Engineer: The target is a bacterial NlpC/P60 domain-containing protein.

Target sequence: MTRECQSPVGGPHWAIALIGLPWSVHGSGPDLFNCWEFVRMVQAEHFGRLLPEIGNPEDMLVMGRTFRDHPERQRWAKVDPPVEGDCVLLRRSRHPIHVGIWLDADGGGVLHCAEGAGVVFQRSDALKLNGWAIEGFYRFIGGQ

Starting minibinder sequence: MSYFEQMLQKARRLLEEFSELPPEFREAIRKALRRSKTLDELLRAVEAYSREIAPEMDPAQEAFLDILFSYIRLLEASEQ

Co-folded model of the target and the binder:
């Protein structure tokens, strides 16, 4: 047996199956998402975390503010550096706030569902070149 | 079927379904997907084409390339 305790090729990363799924302001899955609903699906399916619904999808500008002020905020700790499964807050301007998930794949990057391309994975250097600024990383610490 | 071949199959399907792509872009990407035998060959071909069209790239071309590069990067990570 020439392999160690893990294989570098254990099968394709689960995120590959999600790439290219389209964005819609009203998207809630399974084939169409807004940015928050995509994060909710991934956190539930791949990390076992149930996140609250956000009411009106048009309130995505408010989502970042709601996250900071909402009781759910207490279930997350701001961290640096990130690890796989942490939530990432992003912005292109002062407003609006956008959200994704950190993956360790390919040296680290953000899986997110954005208007235009839908679900994409972008490394931190590519995020900067595409005008995304990382606001911060948040690790789940809630349990109950 | 290899993971590379599965990715090619998905990319080909998406290429044909993606609206608003210019015919020359569609043909160039179709050829790259058909001719590449390895992930490295595909990456090089797509990067070269992306640089060639960058001054005139429209939003649909950008979106498709963002998707295609996402496939390539995640698959590279899976092969490491």
């Amino acid at each position: 047996m020439t392999r160690e305790c893990q294989s570098p090729v254990g099968g394709p990363h689960w995120a590959i199956a999600l790439i290219g799924l389209p964005w819609s302001v009203h998207g809630s899955g399974p084939d169409l998402f807004n940015c928050w609903e995509f994060v909710r699906m991934v956190q539930a399916e791949h990390f076992g975390r149930l996140l609250p619904e956000i009411g009106n999808p048009e309130d995505m500008l408010v989502m970042g503010r709601t996250f900071r002020d909402h009781p759910e905020r207490q279930r997350w700790a701001k961290v640096d550096p990130p690890v796989e499964g942490d939530c990432v807050l992003l912005r292109r301007s002062r407003h609006p706030i956008h959200v994704g998930i950190w993956l360790d794949a390919d040296g680290g990057g953000v899986l997110h569902c954005a208007e235009g391309a839908g679900v994409v994975f972008q490394r931190s250097d590519a995020l900067k070149l595409n005008g995304w600024a990382i606001e911060g990383f948040y690790r789940f610490i809630g349990g109950q | 079927m290899s993971y590379f071949e599965q990715m090619l199959q998905k990319a080909r399907r998406l290429l044909e379904e993606f609206s608003e792509l210019p015919p020359e872009f569609r043909e160039a990407i179709r050829k790259a997907l058909r001719r590449s035998k390895t992930l490295d060959e595909l990456l090089r071909a797509v990067e070269a084409y992306s640089r060639e069209i960058a001054p005139e790239m429209d939003p649909a071309q950008e979106a498709f390339l963002d998707i295609l590069f996402s496939y390539i990067r995640l698959l590279e990570a899976s092969e490491q």

All structures and binding effects here are predictions from scoring modelled interfaces, not measurements.

What happens on mutating the binder's serine 70 to proline, in helix 4?

Analyst: The design scores far below the start. Ser70 rests against the target's Ile19, Val120 and Phe121 and hydrogen bonds to the Phe121 backbone, whereas the proline version cannot be placed on the target with confidence. Proline has no hydroxyl and tends to break helices, so it probably costs both the bond and the local shape.

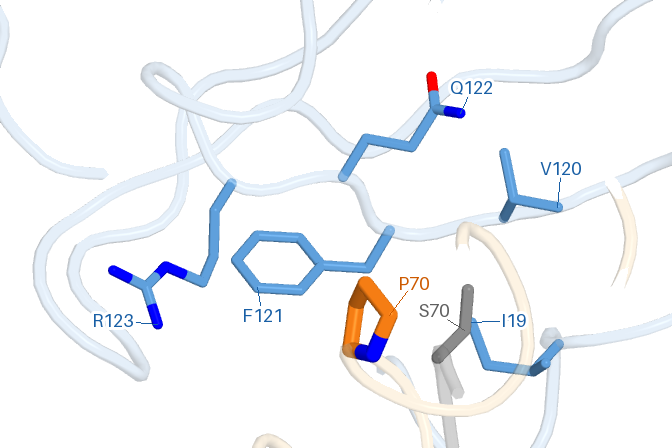
Serine 70 to proline, with the old side chain gray, the new one orange and target residues, including Ile19, Val120 and Phe121, blue. Dashes in these pictures mark polar contacts in a single prediction; the discussion ignores those that don't recur across predictions.

Engineer: What about alanine 63 to tyrosine, earlier in that helix?

Analyst: This also scores far below the start. The methyl group of Ala63 sits against the target's Ala117, and with tyrosine no reliable binding arrangement emerges. A likely reading is that the helix passes too close to this target loop to admit an aromatic ring.

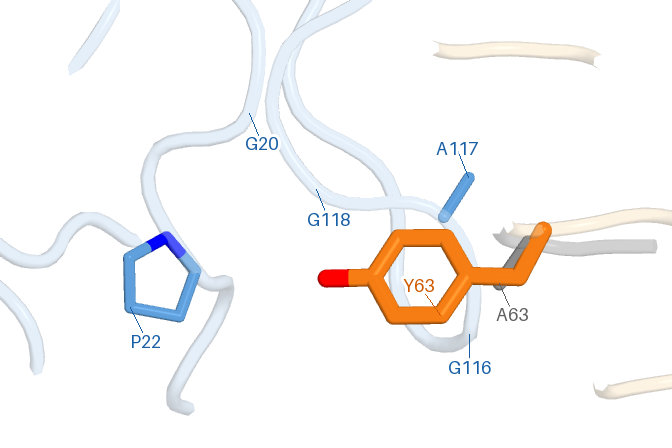
Alanine 63 to tyrosine, near the target's Gly116, Ala117 and Gly118.

Engineer: How does isoleucine 67 to threonine fare, also in helix 4?

Analyst: It scores above the start and becomes the best design so far, so Thr67 is carried forward. Isoleucine lay against the target's Gly20 and Ala117, while threonine only grazes Ile19, Ala117 and Val120. Elsewhere, the binder's Tyr3 gains a hydrogen bond to the backbone of target Gly11. The benefit may come from how the whole binder settles, since the local contact is lighter.

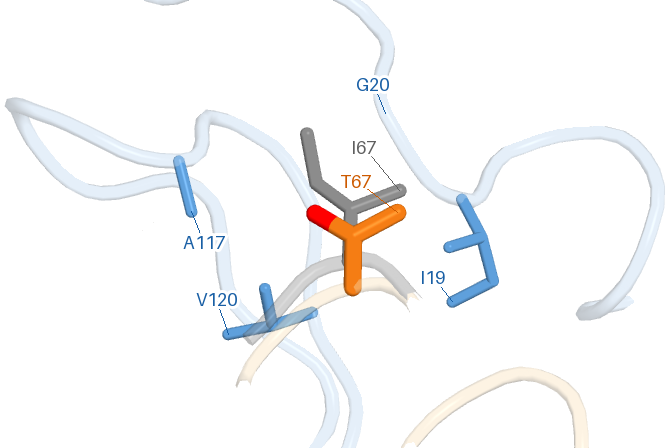
Isoleucine 67 to threonine, with the target's Ile19, Gly20, Ala117 and Val120.

Engineer: With Thr67 in place, what does leucine 74 to valine do?

Analyst: That design scores far below the best so far. Leu74 reaches from helix 4 into a hydrophobic patch formed by the target's Ala15, Ile16, Ile19 and Phe121. Valine trades Ala15 for His13 and keeps the rest, but binder Ala63 loses target Ala117, and binder Tyr71 loses target Ile16. The shorter, beta-branched side chain probably fills the patch less well and unsettles the helix.

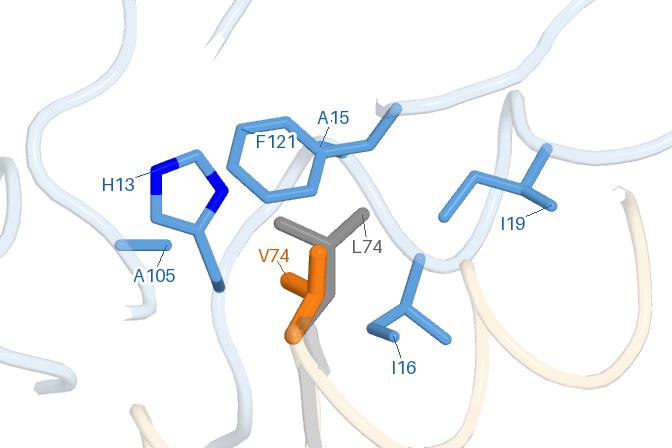
Leucine 74 to valine, among the target's His13, Ala15, Ile16, Ile19 and Phe121.

Engineer: And changing the binder's threonine 67 to serine?

Analyst: Serine scores below threonine, which stays. Both make only glancing contact with the target's Ile19, Ala117 and Val120. The mutation keeps the hydroxyl and removes a methyl group, but the contacts do not show why that matters.

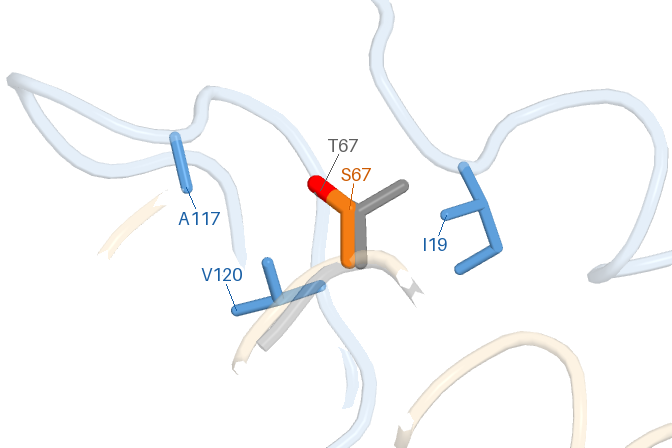
Threonine 67 to serine, beside the target's Ile19, Ala117 and Val120.

Engineer: What comes of alanine 32 to isoleucine, in the binder's helix 2?

Analyst: It scores below the best design so far. Neither residue makes lasting contact with the target, so the interface offers no explanation. The bulkier isoleucine, which favors helices less than alanine does, may disturb the binder's own fold.

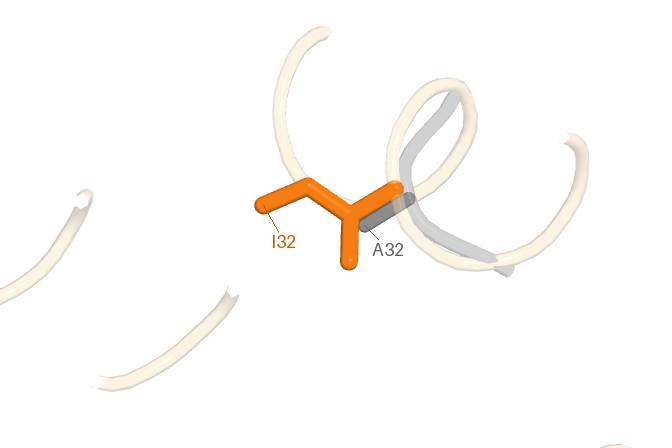
Alanine 32 to isoleucine, with no target residue near enough to draw.

Engineer: Back in helix 4, how about arginine 73 to alanine?

Analyst: The design scores about level with the best so far, and Arg73 is kept. Arginine contacts the target's Asp106, Phe121 and Arg123, forming a salt bridge with Asp106 while lying near the like charge of Arg123. Alanine still touches Asp106 and Phe121, and binder Leu74 gains contact with target His13. Removing an attraction and a repulsion together may roughly cancel out.

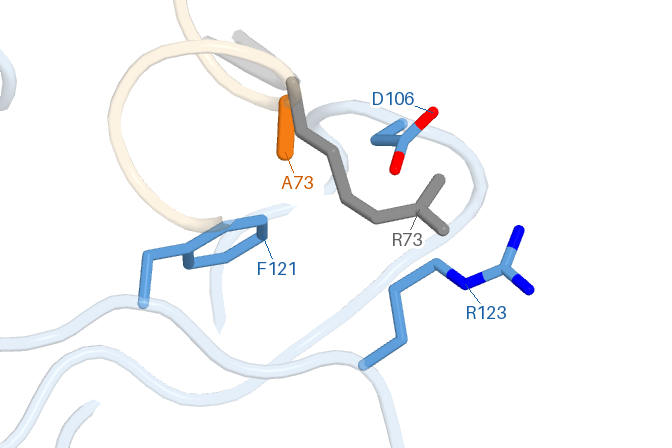
Arginine 73 to alanine, with the target's Asp106, Phe121 and Arg123.

Engineer: A turn further along, what is the effect of alanine 77 to methionine?

Analyst: Methionine scores far below the best design so far. Ala77 sits against the target's Ala105. The longer side chain keeps that contact and also reaches His13, but the binder's Tyr71 loses its hydrogen bond to the backbone of target Ile19. The extra bulk may wedge the helix out of position, outweighing the added contact.

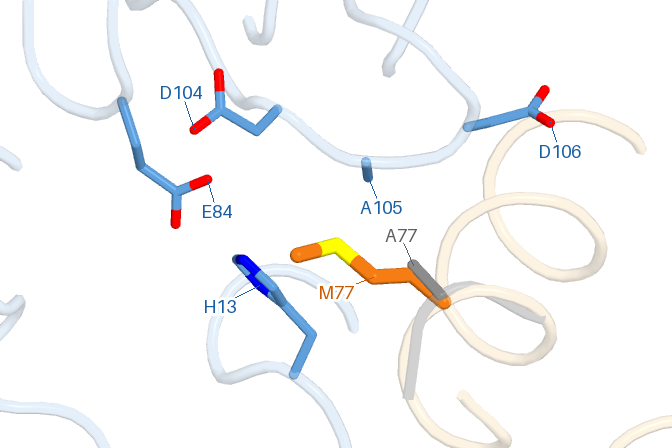
Alanine 77 to methionine, near the target's His13, Ala105 and Asp106.

Engineer: What about reversing a charge in helix 2, with arginine 35 to glutamate?

Analyst: It scores about the same as the best design so far and is not carried forward. Neither side chain engages the target consistently, which may be why the sign of the charge matters so little here.

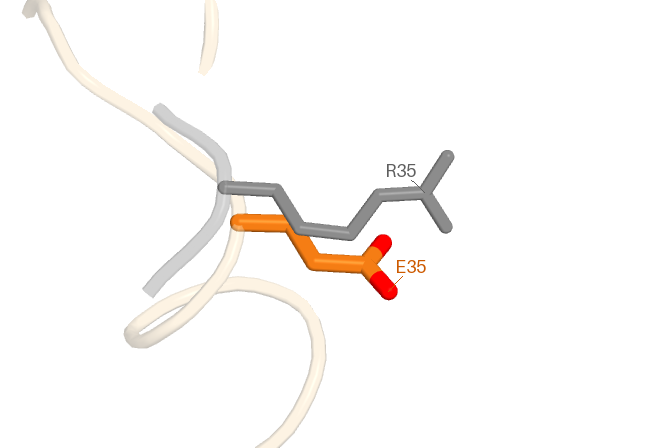
Arginine 35 to glutamate, with no target residue within drawing range.

Engineer: How does the binder respond to alanine 63 to valine?

Analyst: This design scores far below the best so far. The binder shifts, and position 63 leaves the target's Ala117 for Leu129 and Asn130. Binder Ser70 loses contact with target Val120, as does binder Arg73 with target Phe121. Together with the tyrosine result, this suggests there is little room for anything larger than alanine.

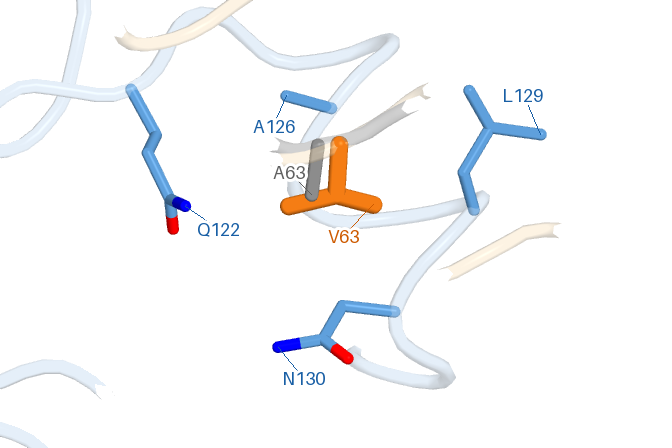
Alanine 63 to valine, with the old binder laid onto the new pose near the target's Gln122, Leu129 and Asn130.

Engineer: And serine 70 to isoleucine?

Analyst: It scores below the best design so far. The hydrogen bond to the target's Phe121 backbone disappears, and the binder moves so that Ile70 meets Ala105, Asp106 and Phe121. Binder Lys10 now touches target Ile19 and bonds to its backbone, and binder Leu14 meets target Gly20. However, binder Tyr3 loses its bond to Gly11 and its contact with Pro12, and binder Ala63 leaves Ala117. A small hydrogen-bonding side chain at 70 seems to help hold the original placement.

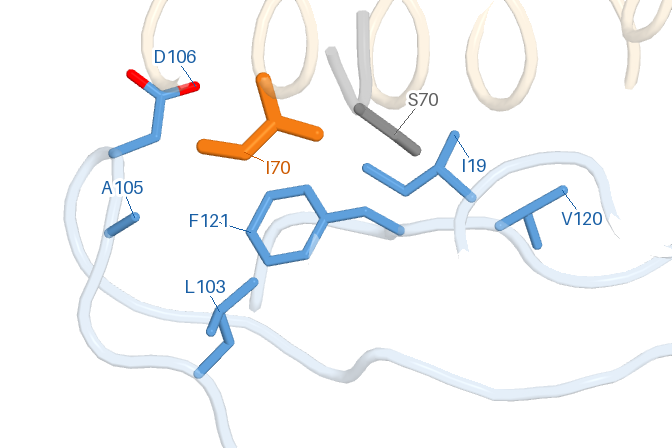
Serine 70 to isoleucine, with the target's Ile19, Ala105, Asp106, Val120 and Phe121.

Engineer: Next door in helix 4, what does tyrosine 71 to phenylalanine give?

Analyst: The result scores far below the best design so far. Either ring lies against the target's Ile16 and Ile19, but phenylalanine lacks the hydroxyl that bonds to the Ile19 backbone. Binder Arg73 also loses contact with target Arg123. Since the ring contacts survive, the hydroxyl appears to be what matters in this comparison.

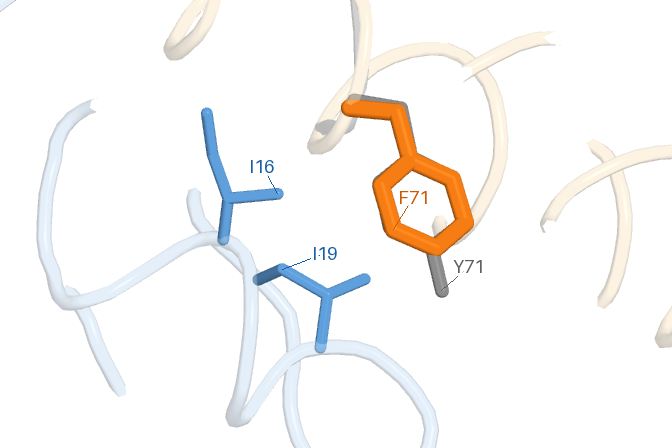
Tyrosine 71 to phenylalanine, beside the target's Ile16 and Ile19.

Engineer: How about leucine 75 to phenylalanine, a turn later?

Analyst: It scores above the best design so far and takes its place, so Phe75 is carried forward with Thr67. Like leucine, phenylalanine contacts the target's Ile16. In addition, binder Tyr3 now rests against target Gly11, and binder Leu74 against target His13. The flat ring may cover the hydrophobic Ile16 better and help the neighboring side chains settle.

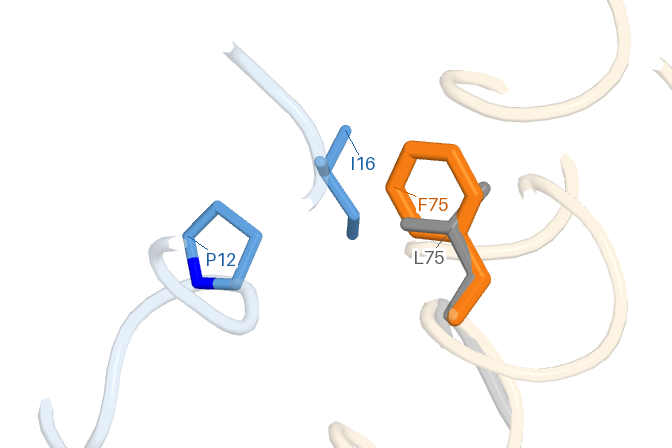
Leucine 75 to phenylalanine, with the target's Pro12 and Ile16.

Engineer: On that design, what happens with aspartate 66 to glutamine, in helix 4?

Analyst: It scores on a par with the best design so far, so Asp66 remains. Aspartate only skims the target's Ala117, Val120, Gln122 and Asn130. Glutamine makes firmer contact with Ala117 and hydrogen bonds to Asn130. That bond may add little because it replaces bonds both groups could make with water.

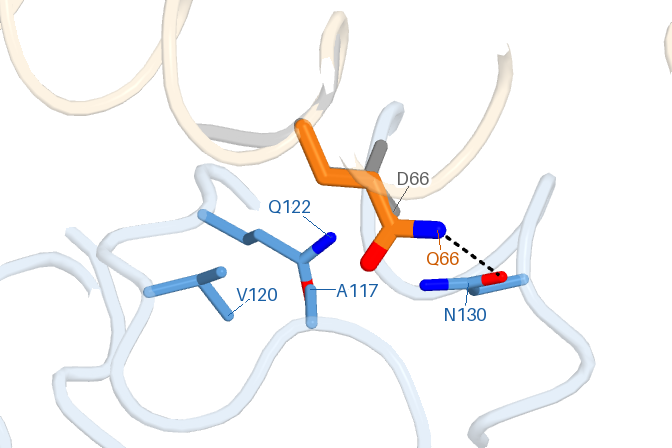
Aspartate 66 to glutamine, near the target's Ala117, Val120, Gln122 and Asn130.

Engineer: What about the neighboring mutation, threonine 67 to methionine?

Analyst: The two designs score about evenly, and Thr67 stays. Methionine lies against the target's Ile19 and Gly20, where threonine just brushed Ile19, Ala117 and Val120. Isoleucine and serine each scored below threonine earlier, so neither size nor polarity alone explains the preferences here.

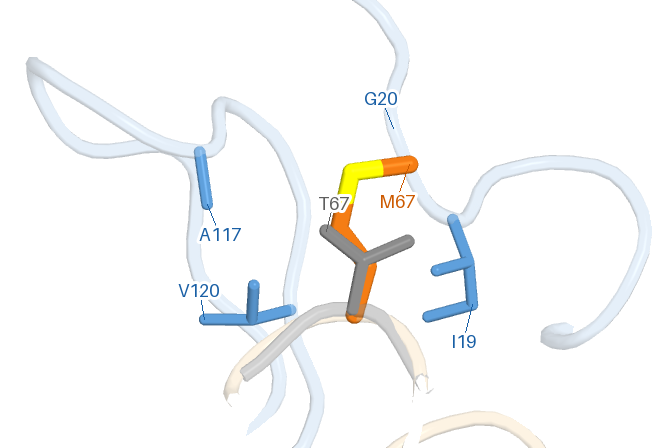
Threonine 67 to methionine, with the target's Ile19, Gly20, Ala117 and Val120.

Engineer: And aspartate 66 to glutamate?

Analyst: This scores much the same as the best design so far, which again keeps Asp66. Glutamate carries the same charge on a longer side chain and makes the same faint contacts with the target's Ala117, Val120, Gln122 and Asn130. The position seems tolerant, at least of these polar residues.

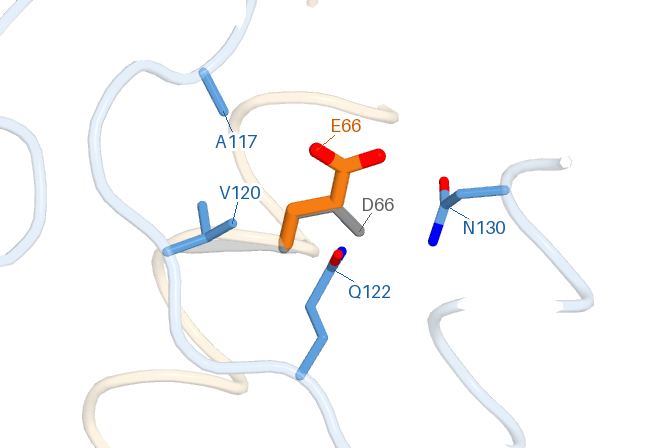
Aspartate 66 to glutamate, beside the target's Ala117, Val120, Gln122 and Asn130.

Engineer: How does phenylalanine 75 to tryptophan compare?

Analyst: Tryptophan scores below the best design so far. It still contacts the target's Ile16, but binder Tyr3 loses the close fit against target Gly11 that arrived with phenylalanine. With leucine also scoring lower, phenylalanine may offer about the size and shape this spot can accommodate.

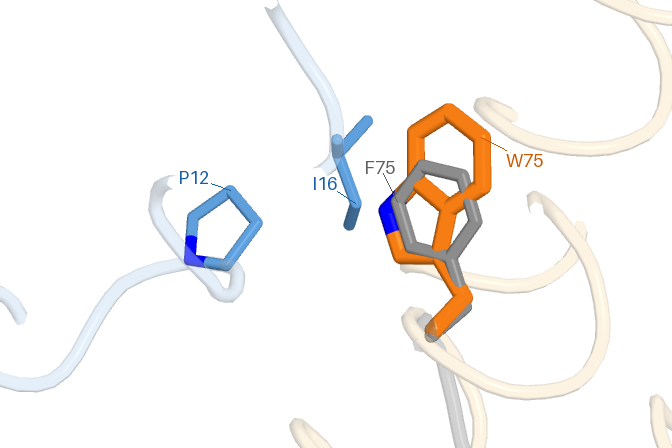
Phenylalanine 75 to tryptophan, near the target's Pro12 and Ile16.

Engineer: Which design is best overall?

Analyst: The one combining isoleucine 67 to threonine with leucine 75 to phenylalanine. It scores far above the start, and its interface is predicted with confidence.

Its sequence is: MSYFEQMLQKARRLLEEFSELPPEFREAIRKALRRSKTLDELLRAVEAYSREIAPEMDPAQEAFLDTLFSYIRLFEASEQ

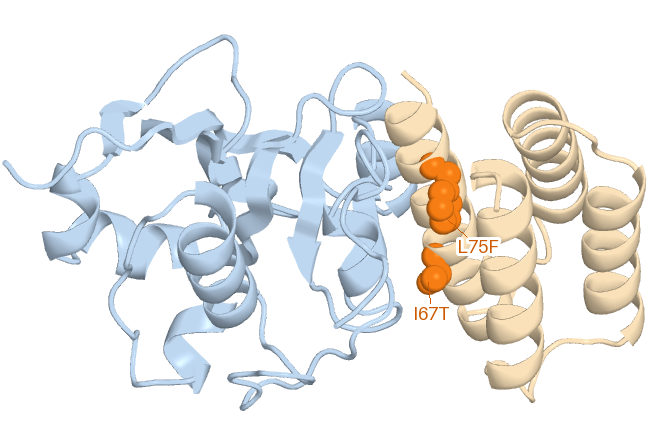
The whole final complex, with the target pale blue, the binder pale orange and the changed side chains, Thr67 and Phe75, as orange spheres.

Engineer: What does this target want from a binder?

Analyst: The predictions favor a helix laid across the target's hydrophobic Ile16, Ile19 and Phe121, with hydrogen bonds to the nearby backbone. On the binder, that means a small serine at 70 bonding to Phe121, leucine at 74 filling the patch, and phenylalanine at 75 over Ile16. Tyrosine is strongly preferred to phenylalanine at 71, although its bond to Ile19 is not seen in the final model, leaving the reason uncertain. Binder Tyr3 and Ser78 bond to the backbone of target Gly11 and His13, respectively, but no mutation tests them.

Threonine or methionine suits binder position 67, while the mutations at 35, 66 and 73 make little difference. The predictions favor keeping alanine at 32, away from the target, and especially at 63 and 77, where the helix meets target loops. They argue against added bulk at those alanines, proline or isoleucine at 70, valine at 74 and tryptophan at 75.